The target, a DUF3168 domain-containing protein: MSYAVSAPLQLAVFAALSSDAALAGLIDDAIFDAIPVGDVPPLYVRLGEEEVRDASDGTGAGAIHVFSVAIVSTAPGYADAKGVAGAISDALHNRDLTLSRGRLVSLQFERASAKFISAAQARQIDMQFRARVQDG

The starting design, a 73-residue minibinder: QDLRARLENLLDRLKERAEREIKEAEGKSPEAAEEAERKLRVVKAFKRNLKYDKNMSPETLQAYIEFLQQEFQ

This is the structural model for those sequences.
């Protein structure tokens, strides 16, 4: 297993979401790879936590990355956030992304869950994705 | 050293390049214009992210530079 592919994968996902026209129409450039500090838009996307485990086979080193993408909204209801979730799924599910190191074998949406965050008075949808990568 | 400055300069150059490409494609090639606009959106997102993370590690800065160089070759 090689953690060296974790940053390349995260940046490829960030770039894919940032470049997507449908998502840009909904949130402009309000996508972050960390929890934003200061004034944030009322609707934004954040890359979340990642879990990585070994998936090497006879042909080379491989790993499974399970990561989340969070949609955070202070707007009433979930309608806008669900629209954003659809665009994220369209941008990532079964997509072939180019990595700066390693190779993306597969990328699939797994599940989503929603919660209300009282401290921020915000609704959050967490989308979980599973990526299989190989490094060498 | 100055990895953050290198990244900022790279993003500035890529932004200017994408903006020129949009103008050059205007009225000529919708595909080229859309590709240049995709590049501009990526650059803007990276610049915004860099602005919000003042304590980005040298390893992360290096990863950003390497990704952008490959993505925008």
């Amino acid at each position: 297993m090689s953690y060296a592919v974790s940053a390349p994968l995260q940046l490829a996902v960030f770039a894919a979401l940032s470049s997507d026209a449908a998502l840009a129409g909904l949130i402009d450039d309000a996508i972050f790879d960390a929890i934003p500090v200061g004034d944030v838009p009322p609707l934004y996307v954040r890359l979340g936590e990642e879990e990585v485990r070994d998936a090497s086979d006879g042909t080379g080193a491989g790993a499974i990355h399970v990561f989340s993408v969070a949609i955070v909204s202070t707007a009433p209801g979930y309608a806008d956030a669900k629209g954003v979730a659809g665009a994220i799924s369209d941008a990532l599910h079964n997509r072939d992304l180019t990595l700066s190191r390693g190779r993306l074998v597969s990328l699939q949406f797994e599940r989503a869950s929603a919660k209300f965050i009282s401290a921020a008075q915000a609704r959050q949808i967490d989308m979980q994705f599973r990526a299989r990568v190989q490094d060498g | 050293q100055d990895l953050r400055a290198r990244l900022e300069n790279l993003l500035d150059r890529l932004k200017e390049r994408a903006e020129r490409e949009i103008k050059e494609a205007e009225g000529k090639s919708p595909e080229a214009a859309e590709e240049a606009e995709r590049k501009l959106r990526v650059v803007k997102a990276f610049k915004r992210n860099l602005k919000y993370d003042k304590n980005m590690s040298p390893e992360t800065l290096q990863a950003y530079i390497e990704f952008l160089q490959q993505e925008f070759q």

Every structure and every verdict on binding below is computed; nothing here has been measured in a lab.

The binder meets two neighboring parts of the target. One is a helical surface with Leu11, Phe14 and Ala15 as its greasy center and the small residues Ser18, Ser19 and Ala21 toward one end. The other is a loop running from about Asp28 to Val40, which mixes acids (Asp29, Asp33, Asp39) with hydrophobic residues (Phe32, Val37). The binder's second helix lies across both, and its third helix adds Tyr64 and Phe67 over Leu11. Each mutant below is compared with the parent, the best design so far.

What does the target's loop make of a smaller ring at position 52? The substitution is Tyr52 to His, on the binder's second helix. Tyr52 packs on the target's Phe32 and Val37 and hydrogen-bonds to the backbone of Asp39. The mutant is superior by the score and becomes the parent. Yet His52 only grazes Val37, and the bond to Asp39 is gone. The contacts don't explain the gain.

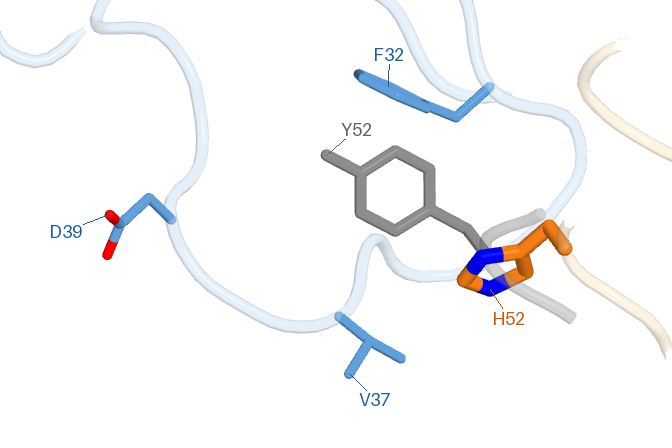
Tyr52 to His, with the old side chain in gray, the new one in orange and the target's Phe32, Val37 and Asp39 in blue. In every panel, a dashed line is a polar contact in that particular model; the text follows the consensus of the predictions, so the two can differ.

Does the second helix need its charge pair with Asp29? Arg48 to Ala tests that. In the parent, Arg48 forms a salt bridge with the target's Asp29 and hydrogen-bonds to the backbone of Asp29 and Ile31. The substitution is predicted to boost binding, and the mutant is the new parent. Ala48 still packs on Asp29, while the whole binder shifts: Val42 and Ala45 now reach Ser18, and Asn49 packs on Phe32. Perhaps the smaller side chain lets the helix settle differently.

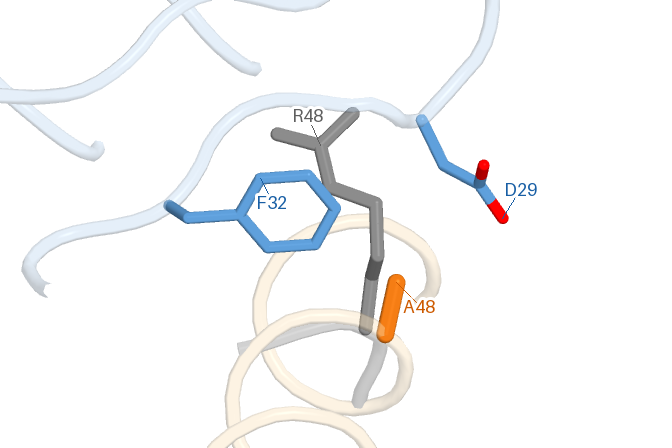
Arg48 to Ala, with the old binder laid onto the new pose, beside the target's Asp29 and Phe32.

Could a positive charge serve better at position 64, near an acid? Here Tyr64, on the third helix, changes to Arg. Tyr64 packs on the target's Leu11 and hydrogen-bonds to Asp33. By the score the mutant is inferior, so the parent stays. Arg64 does form a salt bridge with Asp33, but the packing on Leu11 disappears, as does Asn49's hydrogen bond to the Asp33 backbone. The new charge pair probably doesn't repay those losses.

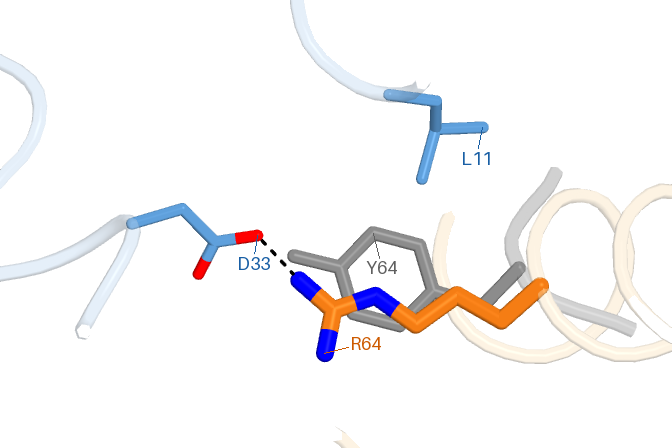
Tyr64 to Arg, beside the target's Leu11 and Asp33.

How much bulk fits in the middle of the second helix? This mutant carries Ala45 to Leu and Asn49 to Trp. Ala45 packs on the target's Phe14 and Ser18. Asn49 packs on Phe14 and Phe32, and its side chain hydrogen-bonds to both the backbone and the side chain of Asp33. Together the substitutions are predicted to diminish binding greatly, and the parent is kept. The model can't place this mutant with confidence, so there are no new contacts to read. Excess size is a plausible cause, but the pair can't be separated.

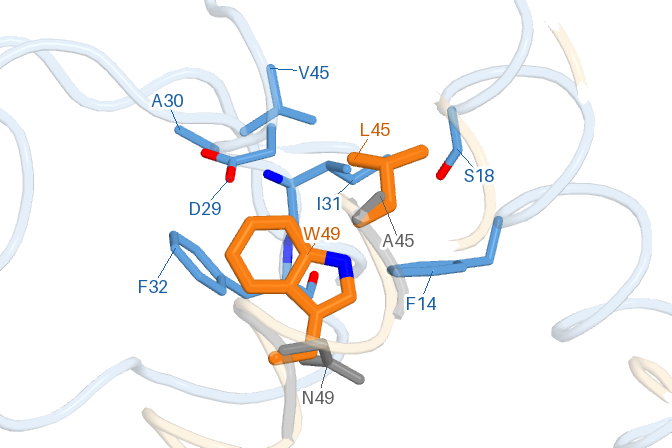
Ala45 to Leu and Asn49 to Trp, laid onto the earlier design's pose, near target residues including Phe14, Ser18 and Phe32.

What do two larger hydrophobic residues do on the binder's helices? The substitutions are Ala33 to Leu, which has no steady contact with the target before or after, and Ala63 to Met, on the third helix, where Ala63 only brushes Leu11. The mutant is predicted to boost binding and becomes the parent. Met63 packs on the target's Ala7 and Leu11, a likely source of the gain, although Leu33's share is unknown. Arg41 and Ala45 each give up a contact, with Ser19 and Phe14.

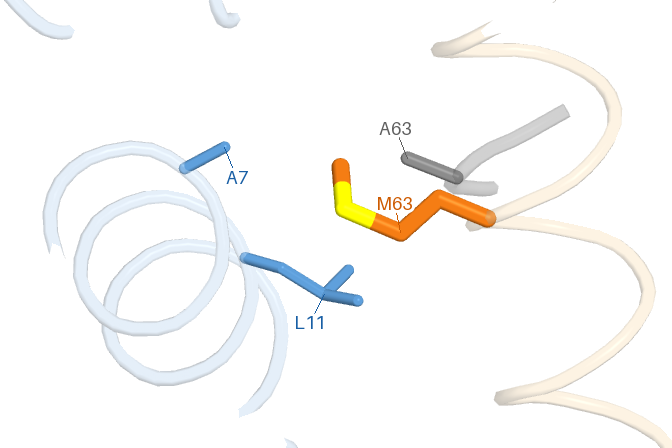
Ala63 to Met, beside the target's Ala7 and Leu11.

Can His stand in for Asn at position 49? It is tried with Asp53 to Glu, in the loop after the second helix. Asn49 packs on Phe14 and Phe32 and hydrogen-bonds to Asp33, while Asp53 sits close to that same acid, like charge near like. The mutant is far inferior by the score, and the parent holds. His49 keeps only Phe14, Glu53 has no steady contact, and His52 loses its backbone hydrogen bond with Val37. The lost bonds to Asp33 probably matter, though the two substitutions came together.

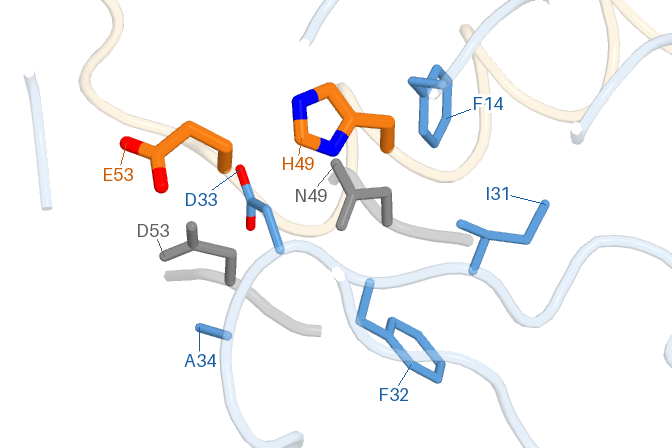
Asn49 to His and Asp53 to Glu, near the target's Phe14, Ile31, Phe32, Asp33 and Ala34.

What if position 49 turns purely hydrophobic? Asn49 to Leu is joined by Arg41 to Asn. In the parent, Arg41 hydrogen-bonds to the backbone of Ser19 and packs on Ala21 and Ala24, and Asn49 holds Asp33 as before. A large drop in binding is predicted, and the parent remains. Leu49 packs on Phe14, Phe32 and Asp33 but can't hydrogen-bond through its side chain, and Asn41 makes only light contacts around Ser19. Both changes lose polar anchors, so neither can be singled out.

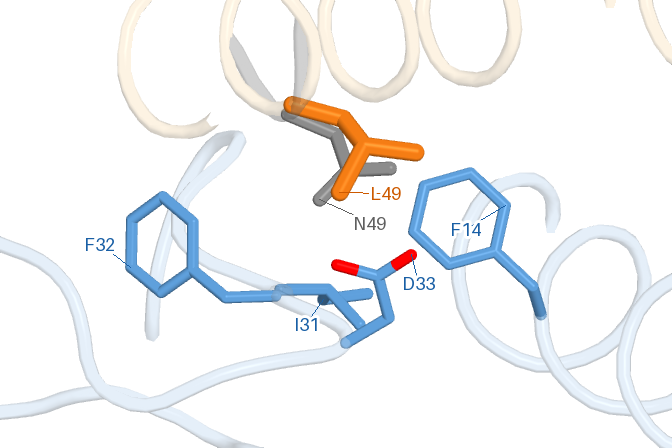
Asn49 to Leu, beside the target's Phe14, Ile31, Phe32 and Asp33.

Will the greasy patch around Leu11 accept polar side chains? Two substitutions on the third helix ask this: Met63 to Lys and Phe67 to Thr. Met63 packs on the target's Ala7 and Leu11, and Phe67 on Leu11 and Ala15. By the score this mutant is far inferior to the parent, which stays in place. Lys63 barely meets its old partners, Thr67 loses Ala15, and the binder's Phe46 lets go of Leu11. Polar groups probably suit this surface poorly, whichever substitution costs more.

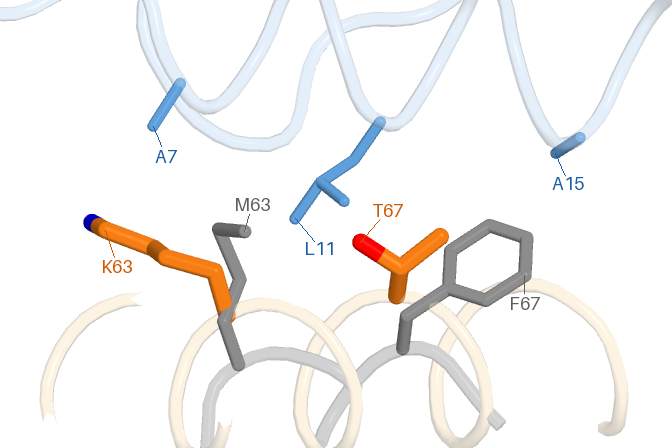
Met63 to Lys and Phe67 to Thr, beside the target's Leu11, Ala7 and Ala15.

Can bulk move from one helix to the other? Ala45 to Met adds it on the second helix, and Phe67 to Ala removes it on the third. Ala45 packs on Ser18, and Phe67 on Leu11 and Ala15. The mutant is predicted to diminish binding greatly, leaving the parent unchanged. No reliable placement comes out of the model, so its contacts can't be compared. Losing the aromatic ring may contribute, but so may the larger residue at 45.

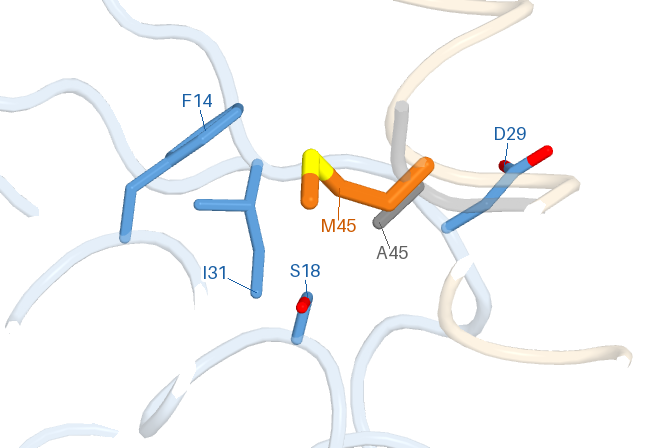
Ala45 to Met, near the target's Phe14, Ser18, Asp29 and Ile31.

What is the hydroxyl of Tyr64 worth? Tyr64 to Phe removes it and leaves the ring. Tyr64 packs on Leu11 and hydrogen-bonds to the target's Asp33. Binding is predicted to fall sharply, and the parent is retained. Phe64 still packs on Leu11, but the bond to Asp33 is lost. As the only substitution here, it suggests that the hydroxyl matters as well as the ring.

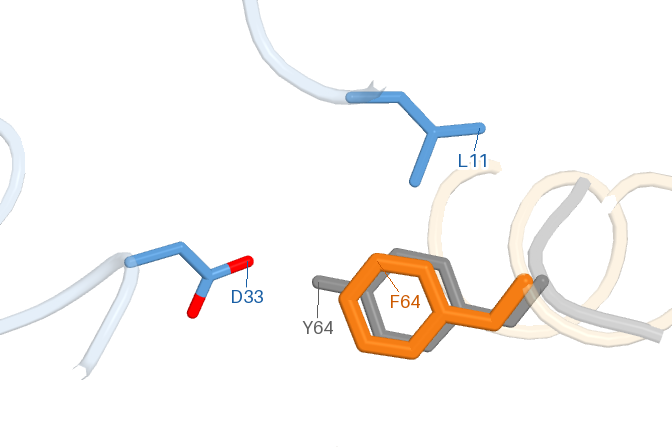
Tyr64 to Phe, beside the target's Leu11 and Asp33.

Does position 49 tolerate an acid of nearly the same size? Asn49 to Asp is the only change. Asn49 packs on Phe14 and Phe32 and hydrogen-bonds to the backbone and side chain of Asp33. The mutant is far inferior by the score, so the parent carries on. Asp49 keeps the packing and the bond to the Asp33 backbone, but loses the one to the side chain. Two negative charges now sit close together, and their repulsion is the likely cost.

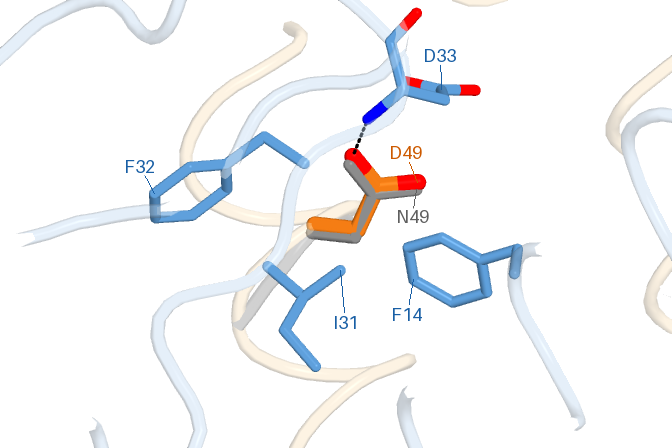
Asn49 to Asp, beside the target's Phe14, Ile31, Phe32 and Asp33.

How do shorter side chains fare at positions 41 and 46? Arg41 to Asn is combined with Phe46 to Ile. Arg41 hydrogen-bonds to the backbone of Ser19 and packs on Ala21 and Ala24, while Phe46 packs on Leu11 and Phe14. The pair is predicted to diminish binding, and the parent stands. Asn41 touches its surroundings only lightly, Ile46 loses Leu11, and Asn49 gives up its bond to the Asp33 side chain. Reduced reach is a reasonable explanation, shared between the two.

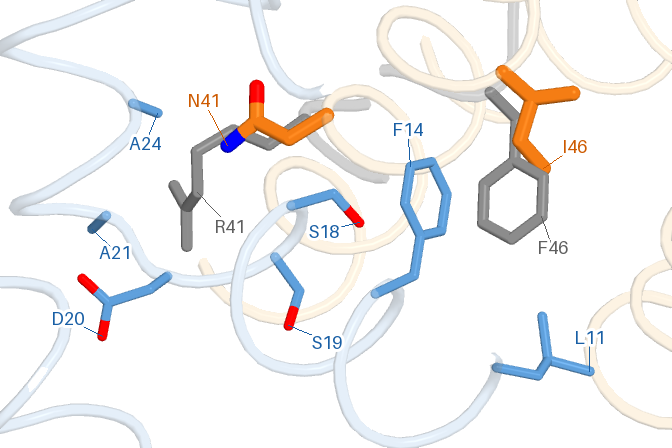
Arg41 to Asn and Phe46 to Ile, near target residues including Leu11, Phe14, Ser19 and Ala21.

Does the kind of positive charge matter at position 54? Lys54 to Arg, in the loop, is the test. Lys54 barely reaches the target's Val37. By the score the mutant is level with the parent, which is kept. Arg54 packs on Val37, but the charge is unchanged and the contact lies at the margin, which may be why little changes.

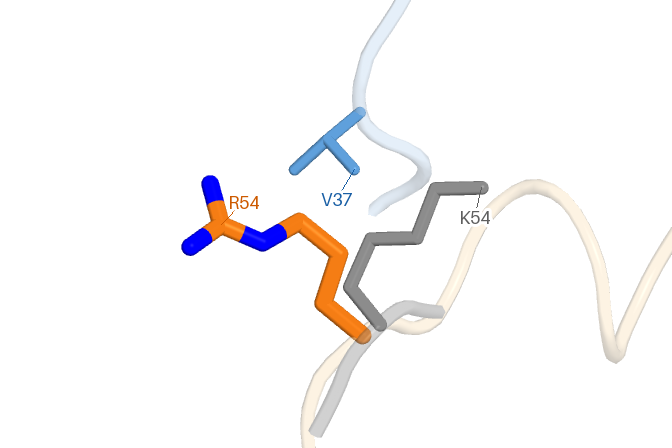
Lys54 to Arg, beside the target's Val37.

Can the end of the second helix near the serines become more hydrophobic? The substitutions are Arg38 to Met and Val42 to Ile. Arg38 packs on Ser19, and Val42 on Ser18 and Ser19. The mutant is inferior by the score, and the parent remains. Both new residues keep those same contacts, and Ala45 even gains Phe14, so the contacts don't explain the loss.

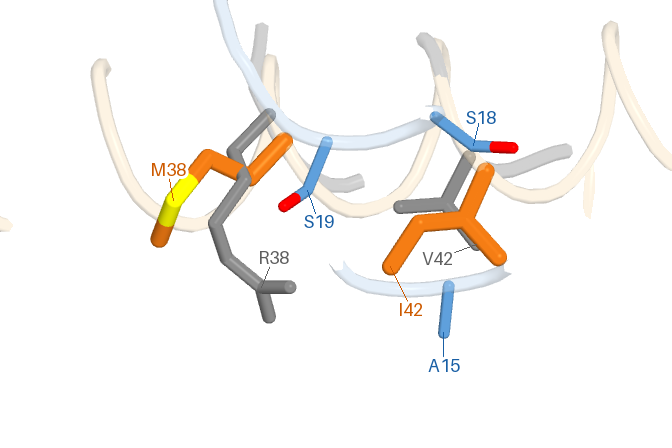
Val42 to Ile and Arg38 to Met, beside the target's Ala15, Ser18 and Ser19.

Are conservative swaps safe at positions 41 and 67? Arg41 to Lys keeps the charge, and Phe67 to Leu stays hydrophobic. Arg41 bonds to the Ser19 backbone and packs on Ala21 and Ala24; Phe67 packs on Leu11 and Ala15. A large loss of binding is predicted, and the parent is unchanged. The model gives no trustworthy pose, so the cause can't be traced to either substitution.

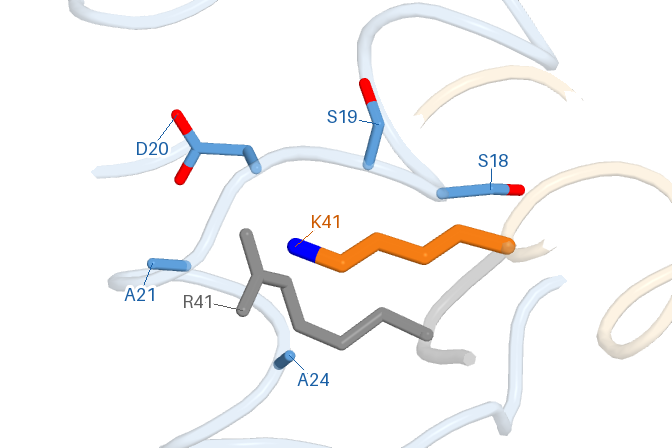
Arg41 to Lys, near the target's Ser18, Ser19, Asp20, Ala21 and Ala24.

What follows when position 53 switches charge and position 67 gains a hydroxyl? The substitutions are Asp53 to Arg and Phe67 to Tyr. Asp53 sits near the target's Asp33, acid near acid, and Phe67 packs on Leu11 and Ala15. Together they are predicted to boost binding, and the mutant becomes the parent. Arg53 forms a salt bridge with Asp33 and packs on Ala34, while Tyr67 keeps both of its contacts. Replacing repulsion with attraction probably helps, though Tyr67 may contribute too.

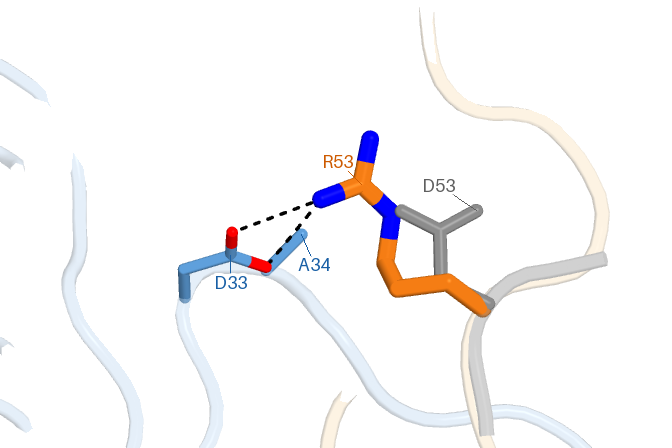
Asp53 to Arg, beside the target's Asp33 and Ala34.

Does a charge reversal away from the contacts register? Glu59 to Arg, on the third helix, changes a residue with no steady contact with the target. The mutant scores about the same as the parent, so nothing is carried forward. Arg59 finds no steady contact either, which fits the flat result.

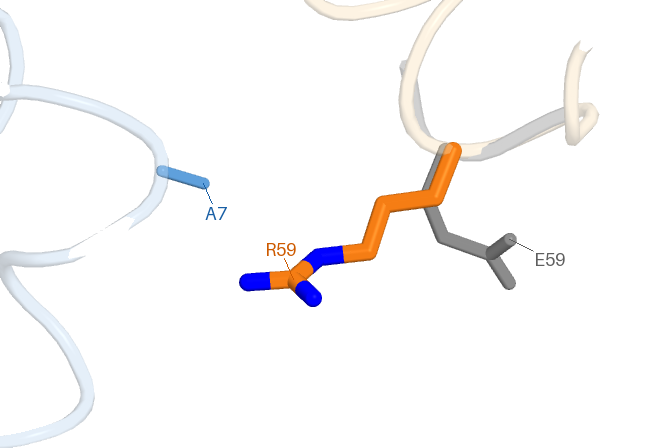
Glu59 to Arg, near the target's Ala7.

The best design overall is therefore the mutant with Arg53 and Tyr67, which also carries His52, Ala48, Leu33 and Met63. It is predicted to bind far better than the starting design.

The final design: QDLRARLENLLDRLKERAEREIKEAEGKSPEALEEAERKLRVVKAFKANLKHRKNMSPETLQMYIEYLQQEFQ

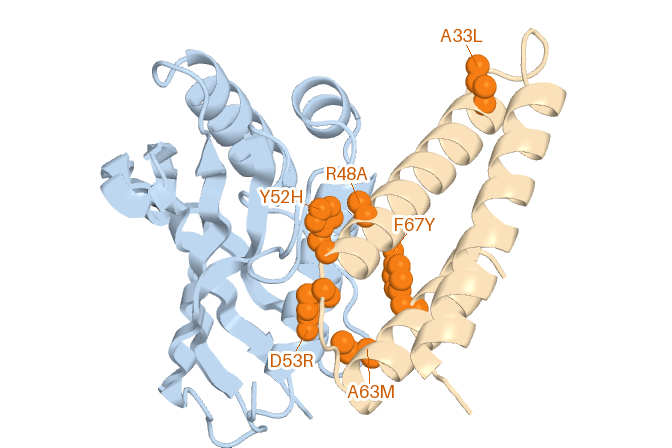
The whole final complex, with the target in pale blue, the binder in pale orange and the side chains that differ from the start as orange spheres.

What the predictions favor is a binder that treats Asp33 as the hub. Asn49 suits it with a neutral side chain that can hydrogen-bond; Asp alone there is predicted to be costly, and Trp, His and Leu fare badly in pairs. Tyr64 should keep both its ring and its hydroxyl, since neither Phe nor Arg replaces it. A positive residue at 53 looks favorable, with the credit shared with Tyr67.

Over Leu11, the predictions favor hydrophobic contact: Met at 63, and an aromatic ring at 67, where Thr, Ala and Leu all appear in losing pairs. Phe46 is also best left alone, on less certain evidence. Near Ser19, Arg41 seems worth keeping, though Asn and Lys were tried only alongside other changes. The same caution applies to keeping Ala45 small and Arg38 and Val42 as they are.

Avoid placing acids near Asp33 or polar side chains over Leu11. Don't assume that every salt bridge pays, either: Ala48 is predicted to be better than an Arg paired with Asp29. And His52 is a reminder that a favorable prediction can come without a visible reason.